The target is an antibiotic biosynthesis monooxygenase from Rhizobiaceae, or possibly one domain of it.

Target sequence: MPHSSALPGNFHLADRPTVFRIDRFTCPRIHWPAFSEKLAFIDEELQQHPDCLLTRVAMTERDDLVYVVTLAEWISRDALLSAKREMAAAYADKGFDPQAFMAERGITGEFATFDTIGF

Starting binder, a 72-residue miniprotein: MTLEELFDFYKEMLPEEEHEKLNILFHNALFDLDFDLSKPEDMAEARQFMKDTLMDYGKKNPGKIDLSKLFQ

The site on the target runs along a helical stretch from R77 to D93, through a loop (G95, F96 and D97), and on to P98 and Q99. Strand residues R21, F111, A112 and T113 complete it. The binder faces it with helices 2 and 3 and the loop between them. Throughout, R21 and all residues numbered above 72 are the target's, and the rest are the binder's.

Structures and binding effects here are computed rather than measured, so they may be mistaken. Each mutant is made from, and compared with, the current lead, which is initially the starting binder.

## Mutant 1: D32E

Set against the starting binder, D32E is predicted to be about equivalent and is not kept. The loop aspartate forms salt bridges with the target's R21 and K84. The longer glutamate retains the K84 bridge, the backbone hydrogen bond to R21 and the contact with F111, so losing the R21 bridge appears tolerable.

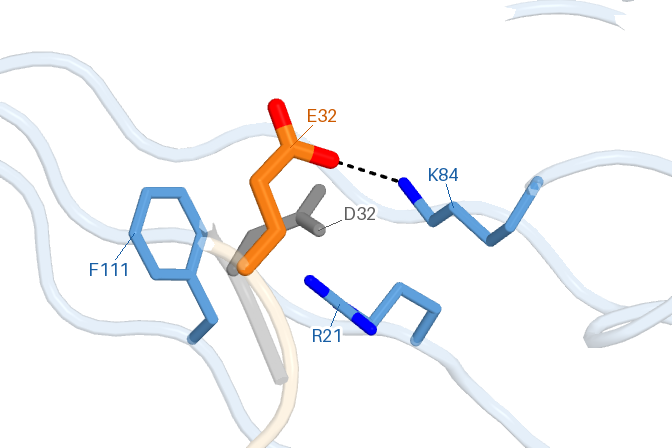
D32E beside target residues R21, K84 and F111, with the old side chain in gray, the new one in orange and the target's residues in blue. These views use one predicted model apiece and draw its polar contacts as dashes; some don't hold up in repeat predictions, and the text doesn't count them.

## Mutant 2: L33W+Y57A

Predicted affinity for the L33W+Y57A variant goes down. Loop residue L33 only grazes the target's K84, and Y57 in helix 3 has no consistent target contact. Neither replacement can be placed reliably, so the contacts do not explain the loss, and either mutation could be responsible.

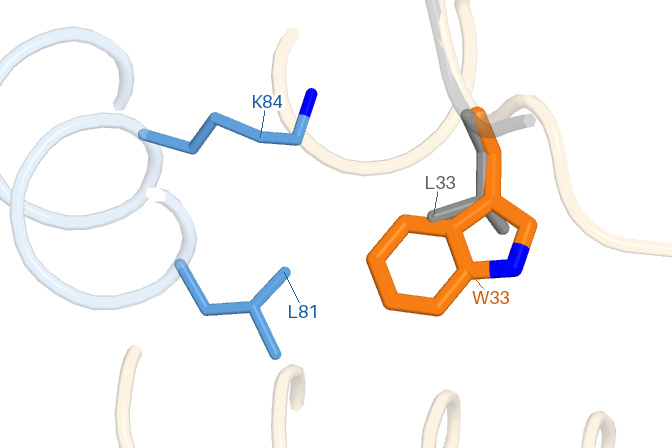
L33W with target residues L81 and K84.

## Mutant 3: K21Y

In the model, the K21Y variant looks like a better binder than the current lead, and takes its place. The helix 2 lysine rests against the target's A92 and forms a salt bridge with D93. Tyrosine lies against both and hydrogen-bonds to D93. Its ring probably covers the helix surface better while still giving the aspartate a polar partner. The binder's L33 also settles against K84.

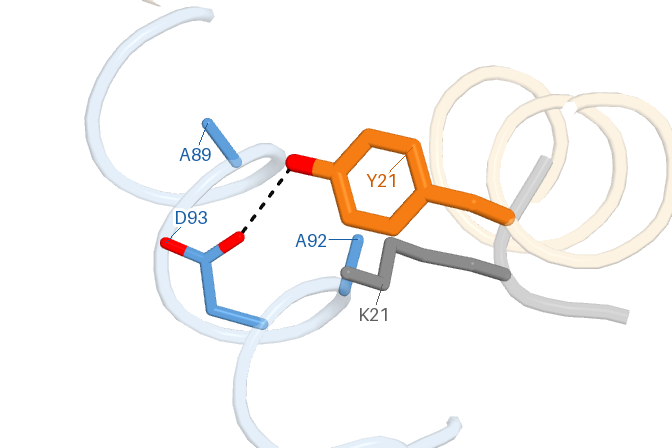
K21Y with target residues A89, A92 and D93.

## Mutant 4: E4K

With E4K, predicted binding goes up, and the mutation is carried forward. Neither side chain at this helix 1 position makes a lasting contact with the target. The charge reversal might affect the binder's fold or long-range electrostatics, but the contacts offer no explanation.

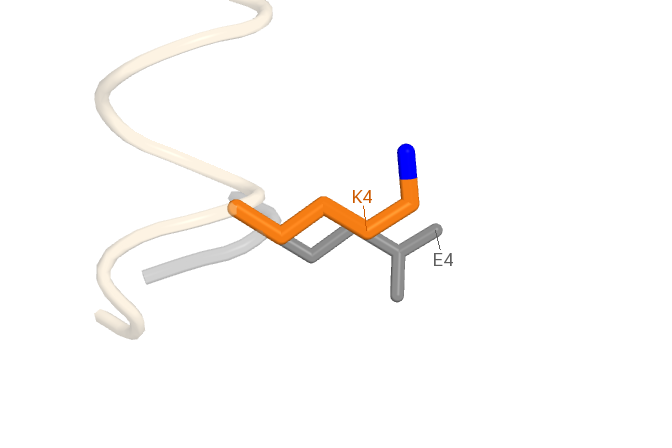
E4K, with no target residue close enough to draw.

## Mutant 5: D34P

The thing to know about D34P is that it is predicted to weaken the interaction. D34, in the loop, touches the target's A112 and hydrogen-bonds to the backbone of T113. Proline keeps only the A112 contact, and the binder's A29 loses a backbone hydrogen bond to K84. Being rigid, with neither an amide hydrogen nor a polar side chain, proline is probably a poor partner for this strand.

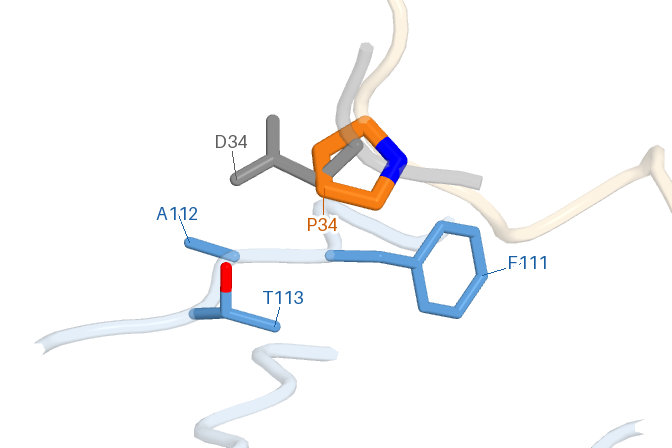
D34P with target residues F111, A112 and T113.

## Mutant 6: E45Q

The modelled interaction between the target and the E45Q variant suffers. E45 in helix 3 forms a salt bridge with the target's R77, whereas glutamine finds no regular partner. The two side chains are nearly the same size, which points to the missing charge as the cause.

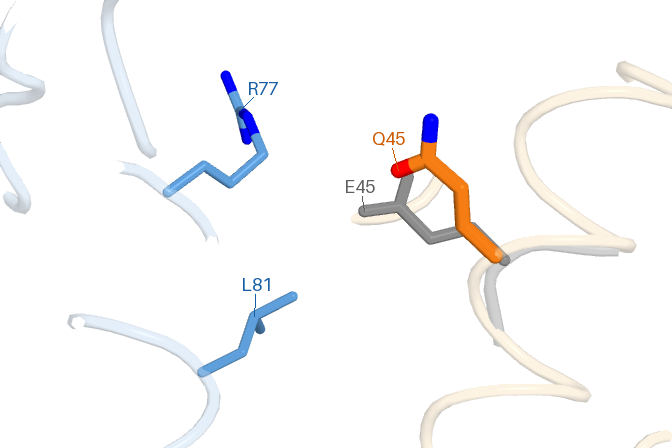
E45Q with target residues R77 and L81.

## Mutant 7: I24L

Set against the current lead, I24L is predicted to be better, and it is kept. Isoleucine at this helix 2 position touches only the target's A92, while leucine also reaches G95 and D97. Moving the branch one carbon outward seems to fit the spot where the target's helix gives way to a loop.

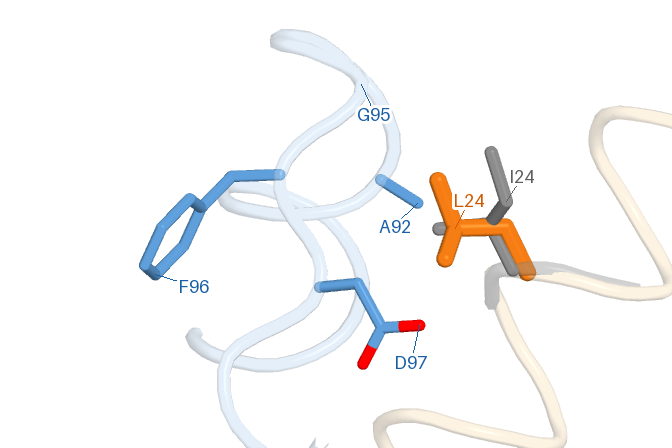
I24L with target residues A92, G95, F96 and D97.

## Mutant 8: Y21K

Predicted affinity for the Y21K variant goes down sharply. Restoring lysine brings back the salt bridge with the target's D93, but gives up tyrosine's packing and hydrogen bond there. The reversal supports the idea that the ring's fit is worth more here than a complementary charge.

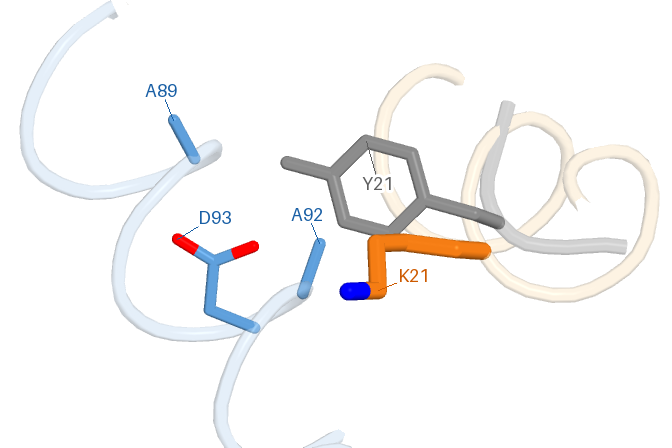
Y21K with target residues A89, A92 and D93.

## Mutant 9: D32T

As modelled, the D32T variant looks like neither a better nor a worse binder than the current lead, so D32 stays. Threonine replaces the salt bridges to the target's R21 and K84 with hydrogen bonds, keeping the backbone bond to R21 and the F111 contact. The binder's F31 gains a backbone hydrogen bond to K84. Together with D32E, this suggests that a polar residue can suffice here, charged or not.

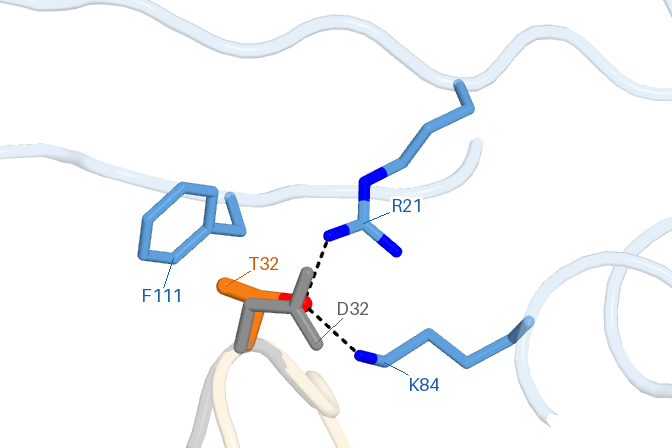
D32T with target residues R21, K84 and F111.

## Mutant 10: F49L

With F49L, predicted binding goes down. The phenylalanine in helix 3 spans the target's L81, K84 and R85, but leucine reaches only R85, and the binder's D34 loses a hydrogen bond to T113. Lysine and arginine have long hydrocarbon stems, and a broad ring probably covers them and L81 better than leucine can.

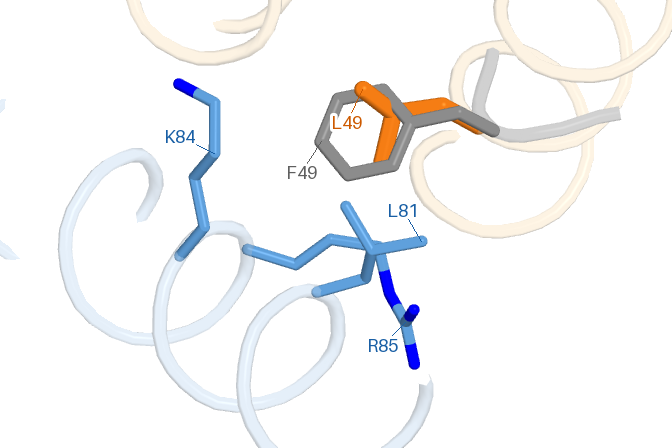
F49L with target residues L81, K84 and R85.

## Mutant 11: L25Q

The thing to know about L25Q is that it greatly weakens the computed interaction. L25 in helix 2 sits on the target's A88 and A89. Glutamine shifts to A89 and A92, and the binder's F31 loses touch with M102. Alanine methyl groups offer an amide no hydrogen bonds, so this patch likely needs a nonpolar cover.

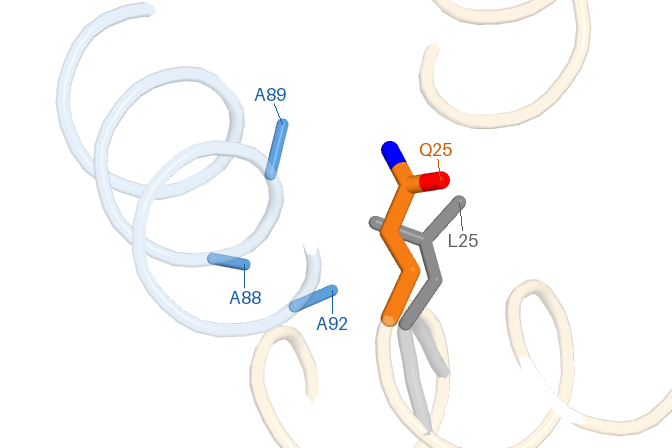
L25Q with target residues A88, A89 and A92.

## Mutant 12: L24E

The predicted interaction between the target and the L24E variant suffers badly. Leucine lies against the target's A92, G95 and D97, whereas glutamate merely brushes A92. Lost packing is a likely cause, perhaps compounded by repulsion from D97.

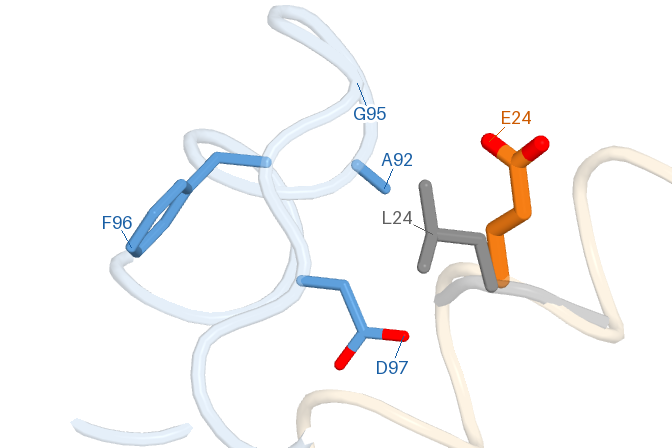
L24E with target residues A92, G95, F96 and D97.

## Mutant 13: A29V

Compared with the current lead, A29V is predicted to be far worse. The helix 2 alanine lightly touches the target's K84 and A88, and valine skims only A88. Elsewhere, the binder's H27 loses its hydrogen bond and packing with Q99 and D34 leaves A112, although N28 gains contact with Y91. A bulkier, beta-branched residue may disturb the helix or change how it sits.

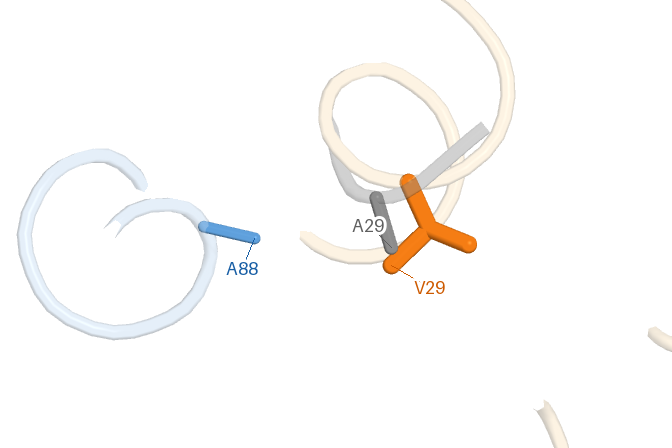
A29V with target residue A88.

## Mutant 14: F31Y+F49I

Predicted affinity for the F31Y+F49I variant falls. In helix 2, Y31 keeps phenylalanine's contacts with the target's P98, Q99 and F111 but not M102. I49 hardly reaches L81 and R85 and loses K84. That echoes F49L, though the blame cannot be divided between the two mutations.

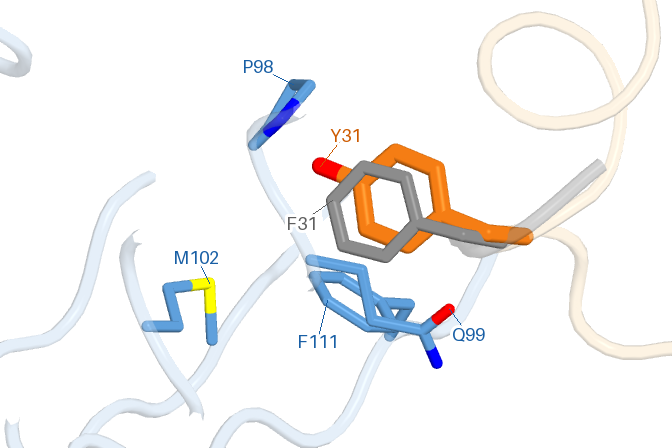
F31Y with target residues P98, Q99, M102 and F111.

## Mutant 15: L22I+F49Y

In the model, the L22I+F49Y variant looks like a better binder than the current lead, and both mutations are carried forward. Position 22 in helix 2 has no consistent target contact before or after. Y49 stays against the target's L81 and R85 while giving up K84. The binder's D52 gains a salt bridge with R85, and F31 loses M102. Tyrosine may suit this partly charged surface, but neither mutation is tested alone.

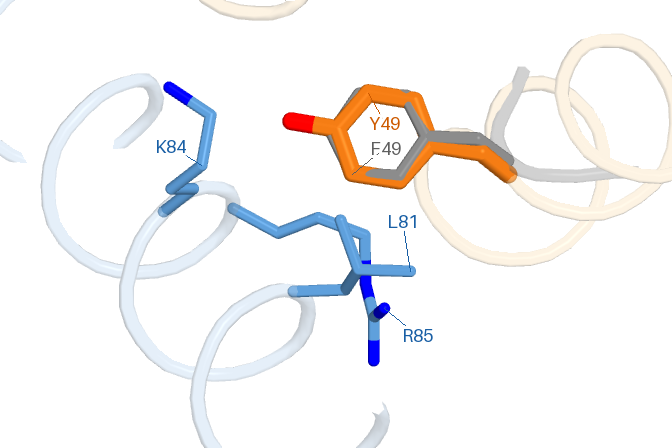
F49Y with target residues L81, K84 and R85.

## Mutant 16: N28Y+Y49F

With N28Y+Y49F, predicted binding drops steeply. N28 in helix 2 fits against the target's A88 and P98 and hydrogen-bonds to the F96 backbone. Tyrosine adds contacts with K84, M87 and Y91 but loses that bond, and the binder's L24 comes away from G95 and F96. F49 regains K84. Since earlier leads carry F49, crowding by Y28 is the likelier cause, though it is not isolated. Touching more of the target need not mean fitting it better.

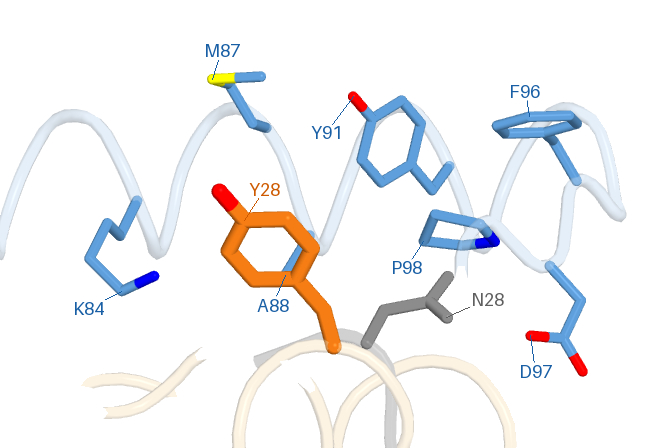
N28Y with target residues K84, M87, A88, Y91, F96, D97 and P98.

## Mutant 17: E45Q+K60R

The thing to know about E45Q+K60R is that it leaves the predicted interaction about the same, so neither mutation is kept. Q45 again loses the salt bridge with the target's R77. Also in helix 3, K60 pairs with D93, whereas arginine only grazes A89. The binder's F35 gains contact with L81, which might compensate. Either K60R or the intervening changes to the lead could explain the difference from E45Q alone.

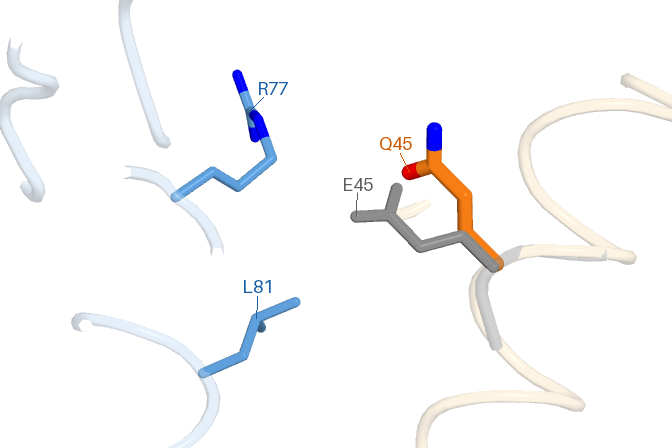
E45Q with target residues R77 and L81.

## Mutant 18: L24K+D56G

The computed interaction between the target and the L24K+D56G variant suffers heavily. Leucine covers the target's A92, G95, F96 and D97, while lysine scarcely reaches A92. Glycine removes D56's salt bridge with R85 and may loosen helix 3. Either mutation could matter, although the lost packing resembles that of L24E.

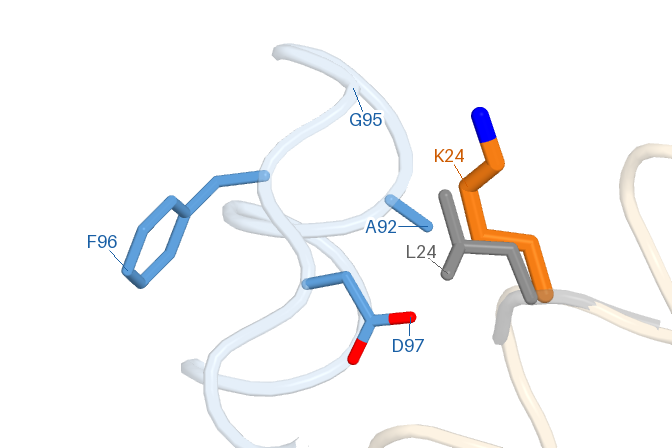
L24K with target residues A92, G95, F96 and D97.

## The final design

The best design is mutant 15, which carries E4K+K21Y+L22I+I24L+F49Y relative to the start. It is predicted to bind far better than the starting binder, and its interface is modelled with confidence.

Final sequence: MTLKELFDFYKEMLPEEEHEYINLLFHNALFDLDFDLSKPEDMAEARQYMKDTLMDYGKKNPGKIDLSKLFQ

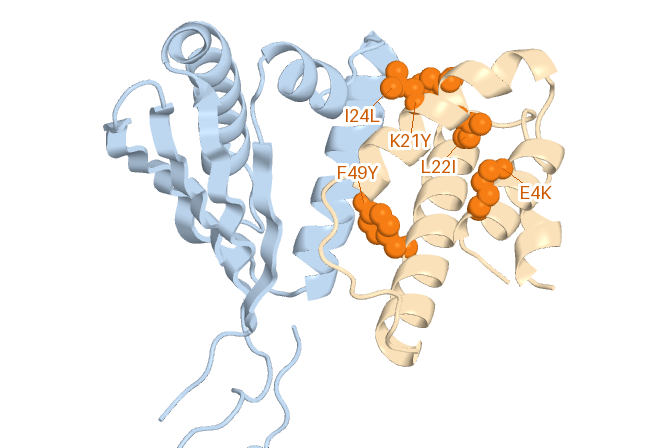
The final complex, with the target in pale blue, the binder in pale orange and the side chains that differ from the start as orange spheres.

## What this target wants

The predictions favor a closely fitting, largely nonpolar face on the binder's helix 2. That means tyrosine at 21 against the target's A92 and D93, leucine at 24 against the G95 to D97 loop, and leucine at 25 over the alanine patch. They also favor a small alanine at 29 and, less certainly, an asparagine at 28 that bonds to the target's backbone.

In the binder's loop, position 32 accepts aspartate, glutamate or threonine beside the target's R21 and K84, while 34 appears to need hydrogen bonding to T113. On helix 3, the predictions favor an aromatic ring at 49 over L81 and R85, and probably glutamate at 45 facing R77. D52 and D56 pair with R85, though neither is tested alone. Lysine at 4 helps for reasons the contacts do not reveal.

The predictions argue against charge at 24, a polar side chain at 25, added bulk at 29 and probably 28, proline at 34, and giving up the ring at 21 or 49.